Mutating a minibinder against an AAA+ ATPase domain-containing protein

The target was an AAA+ ATPase domain-containing protein from Alphaproteobacteria, possibly a single domain of it: MAEPPRQLPLDLPHEAALSREDYLVGGSNRAAFELLERWPHWPSPVVVLAGPVGSGKTHLVRAFQEETGAAVIAARDLREGAVERLVAAPAAVVEDAHRGVDNTALFHLLNAARQADRTVLITSRTWPAGWNISLPDLMSRLRAATPVEIQEPDDDLLRRVLVKLFADRQISVDIGVVDYLVVRMERSLEVAMRAVEAIDREALAGRVGISKPLVGRVLENVHKGA

The starting binder was a helical minibinder of 89 residues: SYEEYRRKLYEAQAKVQELKNQFDDGKISADEAEELLKEAEKFAEDIEKEMKEGKAGKLSKKEEEEIEADIRQLFFMINSFAHMLKESQ

Predicted starting complex, target first:
Amino acid sequence: MAEPPRQLPLDLPHEAALSREDYLVGGSNRAAFELLERWPHWPSPVVVLAGPVGSGKTHLVRAFQEETGAAVIAARDLREGAVERLVAAPAAVVEDAHRGVDNTALFHLLNAARQADRTVLITSRTWPAGWNISLPDLMSRLRAATPVEIQEPDDDLLRRVLVKLFADRQISVDIGVVDYLVVRMERSLEVAMRAVEAIDREALAGRVGISKPLVGRVLENVHKGA
Amino acid sequence: SYEEYRRKLYEAQAKVQELKNQFDDGKISADEAEELLKEAEKFAEDIEKEMKEGKAGKLSKKEEEEIEADIRQLFFMINSFAHMLKESQ
């Protein structure tokens, strides 16, 4: 008689959500988190959020979107035709301006948002000087924006995120495995999410417990797929 | 108190942003903006000193971290605007 039921594969009906409730705050992201929590009462209606890969900008944007109902667009996709839709939302988010942004469309968005008394959040890896802005009036508007920085996570934040990610999947791991990960992984919240997902998948498929050798192998593969 | 510090730091951030807006609008000169920005800088330094000396009263660890983040954001806004002023000259 098969007394214990088989554990369902984690990738069946389960999809990782980037909810606000799941967002953990530490030294690297507190200033940005607190500023966005004061929405719509920002020092300026335009905020520029800059930070490196893996700092958690995407999760923060999703948390902001969930709380505010913001319309989100990648900077690379921003065109004049999108402006009306973006301004109709309570706030607009333009992601990854460092990858390129249509200067005319962005300037129109900022003007339309101002006229509609709406806020705009722009995210990037770099500051506006690095976005190839050729319109002086747009650069002037971007310089007037409130800047906020988000940094690489420290060990404490990475550890707390890993613990939460394992707990959310109902995976029991000892602290030694978590510490092993913190020491060896890239300092990236996105890598942490992928690592836990892959560890869960490997342990389930092999029907084995989570060990440092398993975790090390998985982490190496996650880094290669980055 | 915790609430008093949070309010004062928010107001200082808003003031720095207002100075930036006034400068961008041509309502004050770079020299006037620099002079007024020094007031915000002194305020930030005074609050930072009070936190380090334990004069802020009894604050939880979380409350201290929140106030410290507000101070860092204020300094960041001050420094960002100061660089903009230097480039304008």

The site on the target included helical residues Arg30, Glu34, Arg38, Arg143 and Ala144, a strand from Thr146 to Glu149, and loop residues Pro43, Ser44, Trp127 and Ala145. The binder faced it with helices 1 and 3. All structures and binding outcomes here were computed predictions, not laboratory measurements. Each design was built on and compared with the reference, the best design so far, which at first was the starting binder.

The first design carried Arg6His/Lys20Tyr, both in helix 1. Arg6 had formed a salt bridge with target Glu34, while Lys20 had hydrogen-bonded to the target backbone at Arg143 and Ala145 and rested against Ala144. Predicted binding strength seemed far lower than for the reference. No reliable pose emerged. Losing either positive side chain might have been responsible, but their effects could not be separated.

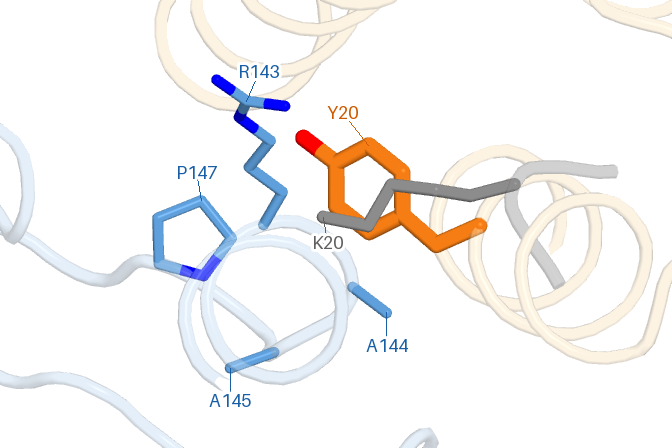
Lys20Tyr beside target Arg143, Ala144 and Ala145, with the old side chain in gray, the new one in orange and target residues in blue. Throughout, dashed lines are the polar contacts of just the one model drawn; the description keeps to bonds found in a majority of the models.

Phe76Leu, in helix 3, replaced a ring that lay against target Trp127, Pro147 and Val148. On evaluation, this binder was predicted to bind about as strongly as the reference, which stayed in place. Leucine kept those contacts and reached target Glu149, suggesting that an aliphatic side chain could cover the patch in this background. Elsewhere, binder Glu66 met target Arg30 and binder Asp70 approached the like charge of target Glu34, while binder Tyr10 and Met77 lost touch with target His41 and Thr146, respectively.

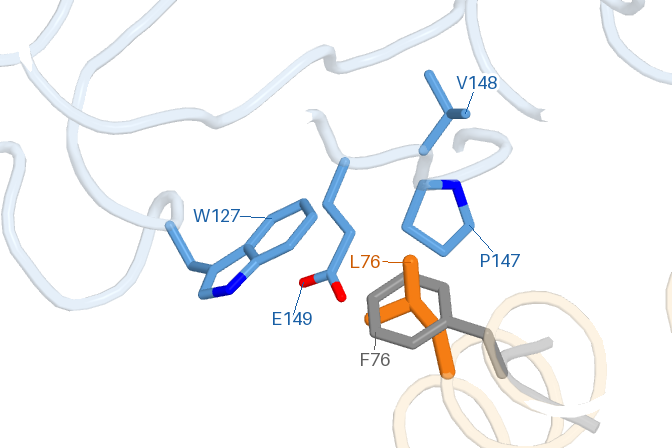
Phe76Leu with target Trp127, Pro147, Val148 and Glu149.

Gln17Leu changed a helix 1 residue that nestled against target Pro43 and Ser44 and hydrogen-bonded to target Thr146 and the Ala144 backbone. With this mutation, engagement with the target was expected to be severely impaired. The binder could not be placed with confidence. Leucine has similar bulk but no amide, so the lost hydrogen bonds were the likely cause.

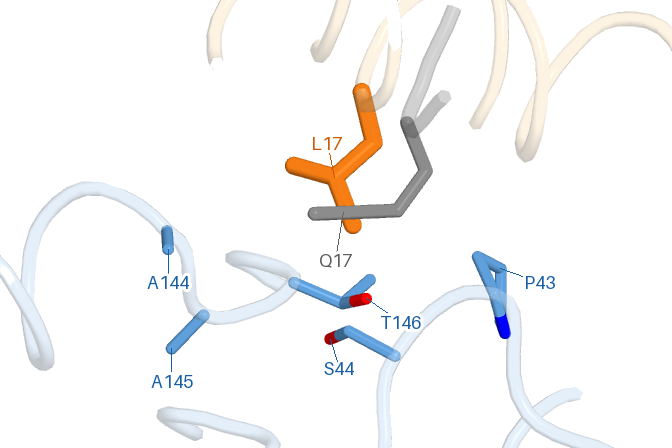
Gln17Leu among target Pro43, Ser44, Ala144 and Thr146.

Gln73Arg altered a helix 3 residue that hydrogen-bonded to the backbone of target Pro147 and leaned on Val148. Predicted affinity went down sharply. The new contacts were uncertain, but a longer, charged side chain may have been unable to meet the strand backbone as glutamine had.

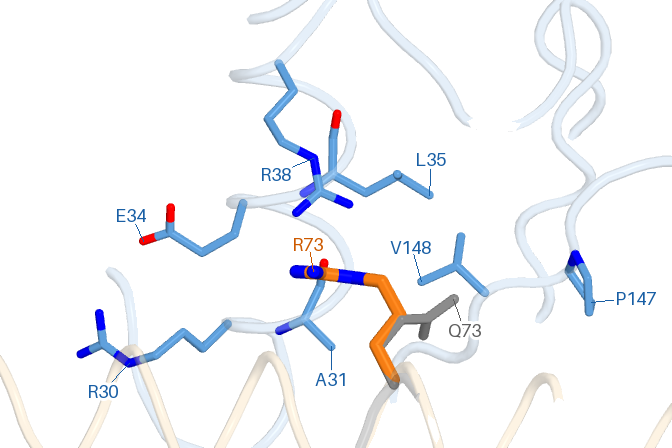
Gln73Arg overlaid on the reference pose, near target Arg30, Glu34, Arg38, Pro147 and Val148.

Glu66Asp shortened an acidic helix 3 side chain that sat close to the similarly charged target Glu34. The mutation greatly lowered computed affinity. No dependable complex was found. Aspartate retained the negative charge, but the contacts did not explain why so small a change cost so much.

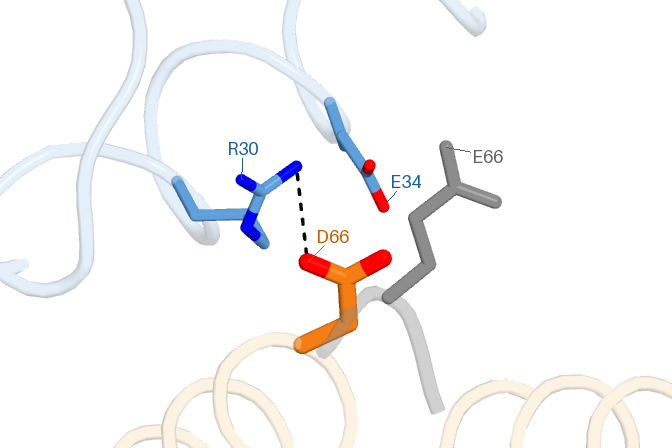
Glu66Asp opposite target Arg30 and Glu34.

Lys20Phe/Ala69Gln changed the lysine that bonded to the target backbone at Arg143 and Ala145, and a helix 3 alanine lying against target Arg30. The pair appeared highly unfavorable to predicted binding. The pose was unresolved. Phenylalanine cannot donate lysine's hydrogen bonds, and glutamine may have crowded Arg30, so either could have contributed.

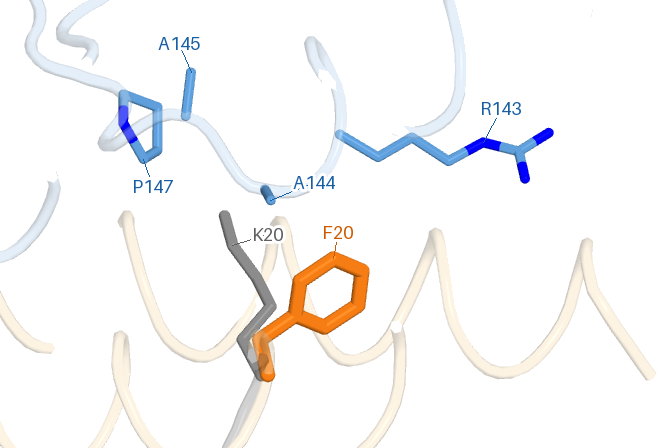
Lys20Phe with target Arg143, Ala144, Ala145 and Pro147.

In Gln13Tyr/Glu66Arg, the helix 1 glutamine had only grazed target Arg38 and Pro43, and the glutamate had faced target Glu34. Modelled binding strength came out far below that of the reference. There was no trustworthy pose to inspect. A positive charge near Glu34 should in principle be attractive, so the bulk of either new residue may have been the difficulty.

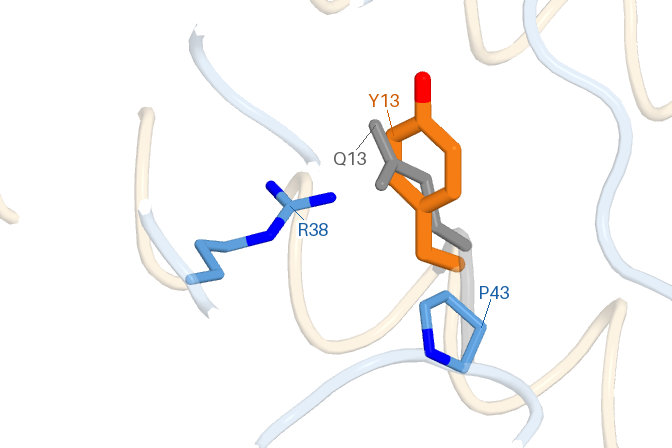
Gln13Tyr superimposed on the reference pose, beside target Arg38 and Pro43.

Arg72Ser/Phe76Ile lay within helix 3, where Arg72 had brushed target Gly27 and Phe76 had covered target Trp127, Pro147 and Val148. This binder was computed to bind much more weakly than the reference. Its placement was uncertain. Isoleucine, which branches next to the backbone, may have fitted the patch poorly, although an effect of the serine could not be excluded.

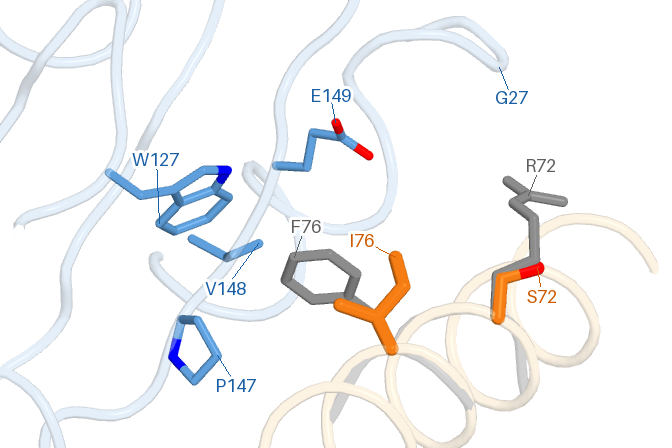
Arg72Ser/Phe76Ile laid onto the reference pose, with target Gly27, Trp127, Pro147 and Val148.

Arg6Asn/Met77Tyr replaced the salt-bridge partner of target Glu34 and a helix 3 methionine that touched target Pro43 and Thr146. With both mutations, engagement was predicted to suffer badly. No convincing pose was obtained. The missing salt bridge and a rigid ring in place of a flexible chain were both plausible causes.

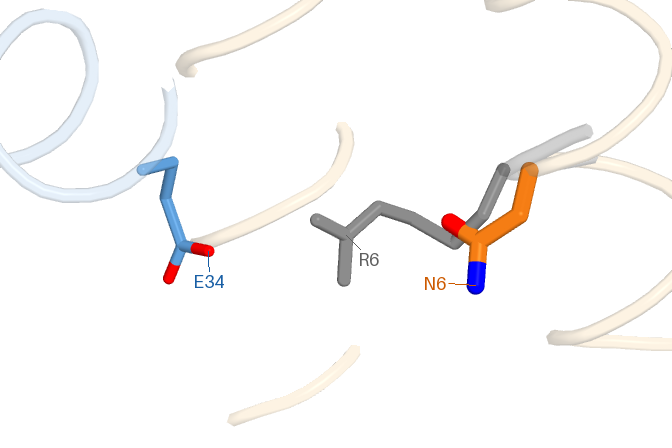
Arg6Asn overlaid on the reference pose, next to target Glu34.

In Asp24Asn/Ala69Val, the helix 1 aspartate had made glancing contact with target Ser140 and Ala144, and the alanine had sat against target Arg30. Predicted affinity fell steeply. The interface could not be modelled reliably. Valine is bulkier than alanine and less suited to a helix, which might account for the loss, but it was not tested alone.

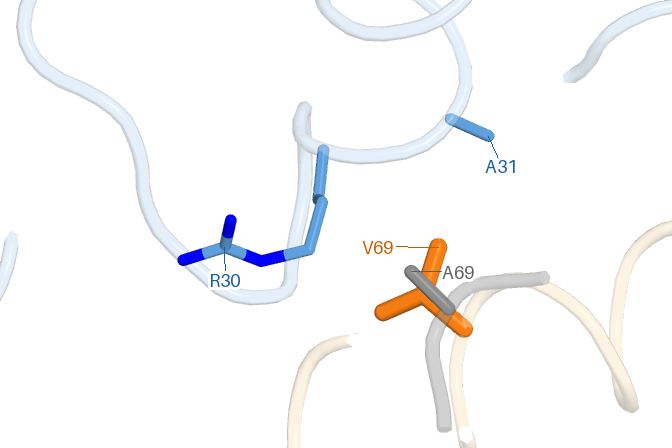
Ala69Val beside target Arg30 and Ala31.

Tyr10Trp enlarged a helix 1 aromatic residue that lay against target Arg38 and hydrogen-bonded to the backbone of target His41. The mutation raised predicted affinity by a large margin, and this design became the reference. Tryptophan kept the Arg38 contact without the hydrogen bond. Its broader ring probably offered the arginine better packing or a stronger cation–π interaction, the attraction between a positive charge and an aromatic face.

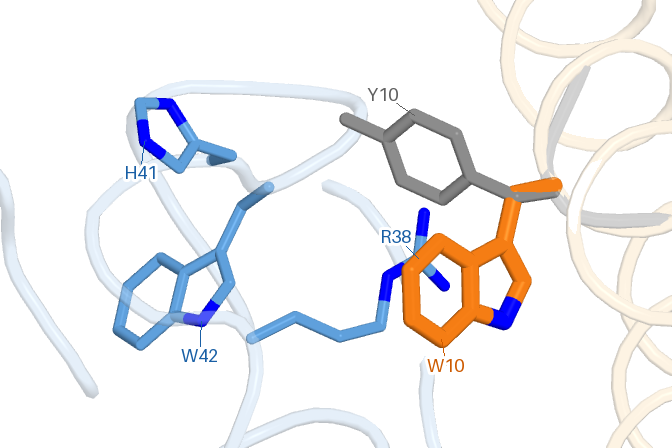
Tyr10Trp with target Arg38, His41 and Trp42.

Asp24Asn/Glu66Lys was made with Trp10 in place. Here Asp24 had lightly touched target Arg143 and Ala144, and Glu66 still lay near target Glu34. The pair seemed favorable to predicted binding, and both mutations were carried into the new reference. Asn24 remained marginal, whereas Lys66 settled against Glu34. Relief of charge repulsion was a reasonable inference, though neither mutation was isolated. The earlier design containing Arg66 showed that a positive charge here did not guarantee a gain.

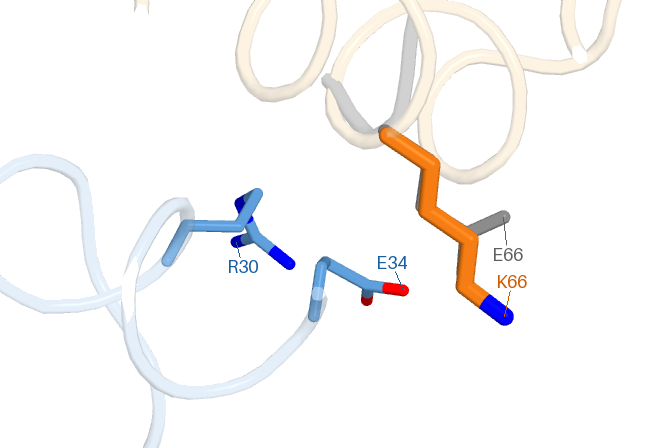
Glu66Lys opposite target Arg30 and Glu34.

Phe76Ala removed the ring that, in this reference, contacted target Trp127, Pro147, Val148 and Glu149. Computed binding strength seemed lower than for the reference. Alanine made no lasting contact with the target, presumably because a methyl group could not reach this largely hydrophobic patch.

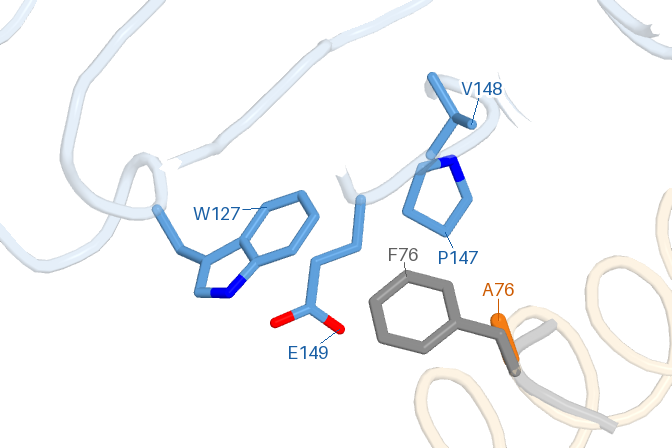
Phe76Ala facing target Trp127, Pro147, Val148 and Glu149.

Met84Gln changed a residue late in helix 3 that rested on target Arg143. This binder was predicted to bind more weakly than the reference. Glutamine still touched Arg143, so no lost contact explained the result. Its polar amide may have suited the arginine's hydrocarbon stem less well than methionine did.

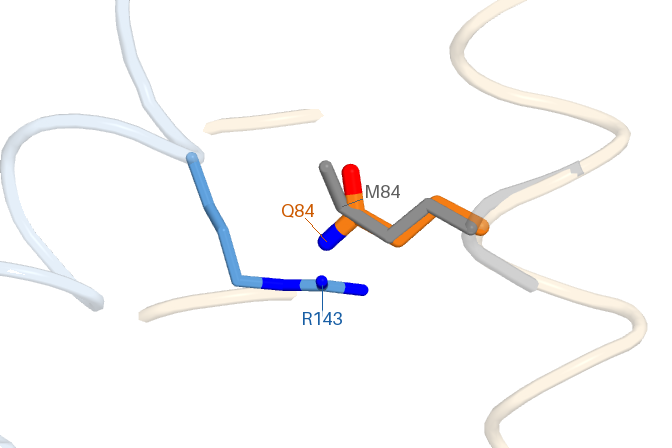
Met84Gln beside target Arg143.

Phe76Leu was then tried in the reference bearing Trp10, Asn24 and Lys66, where the ring covered target Trp127 and Pro147 through Glu149. With this mutation, engagement was expected to be greatly impaired. Leucine kept all those partners, while binder Lys66 gained a contact with target Arg30 and binder Met77 with target Pro147. The contacts explained neither the loss nor why it exceeded that for alanine. The same mutation had been about neutral in the starting binder, so its effect appeared to depend on the background.

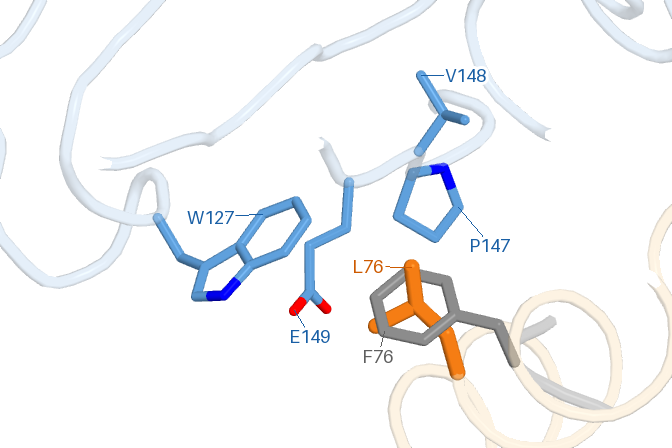
Phe76Leu amid target Trp127, Pro147, Val148 and Glu149.

The best design overall was Tyr10Trp/Asp24Asn/Glu66Lys, with a confidently modelled interface and far better predicted binding than the start: SYEEYRRKLWEAQAKVQELKNQFNDGKISADEAEELLKEAEKFAEDIEKEMKEGKAGKLSKKEEEKIEADIRQLFFMINSFAHMLKESQ

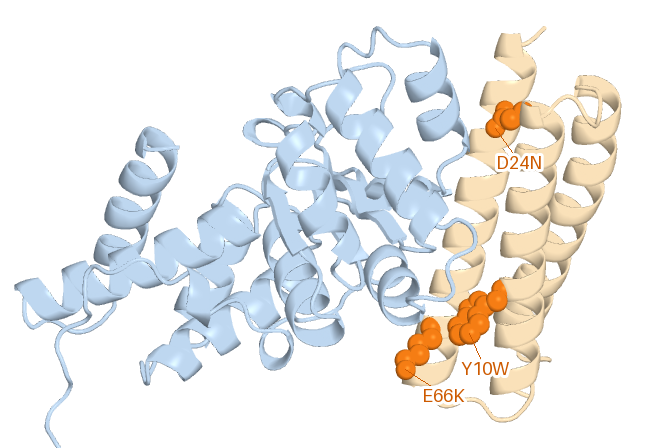
The whole final complex, with the target in pale blue, the binder in pale orange and the mutated side chains as orange spheres.

On binder helix 1, the predictions favored tryptophan at position 10 against target Arg38, the clearest single gain, and glutamine rather than leucine at 17 for hydrogen bonds to target Ala144 and Thr146. The best design also kept Arg6 paired with target Glu34 and Lys20 bonded to the target backbone, although these were only ever mutated alongside other residues. Its unchanged Gln13 hydrogen-bonded to target Arg38.

On helix 3, the predictions favored glutamine at 73 along the target strand, phenylalanine at 76 over the patch around target Trp127, and methionine at 84 on target Arg143. With less certainty, they favored lysine at 66 near target Glu34, a small residue at 69 and methionine at 77. Binder Glu65 and Glu87, never mutated, formed salt bridges with target Arg30 and Arg143, respectively. The predictions argued against replacing Gln17 or Gln73, shrinking Phe76, making position 84 polar or placing aspartate at 66 and, more tentatively, against aromatic residues at 13, 20 or 77.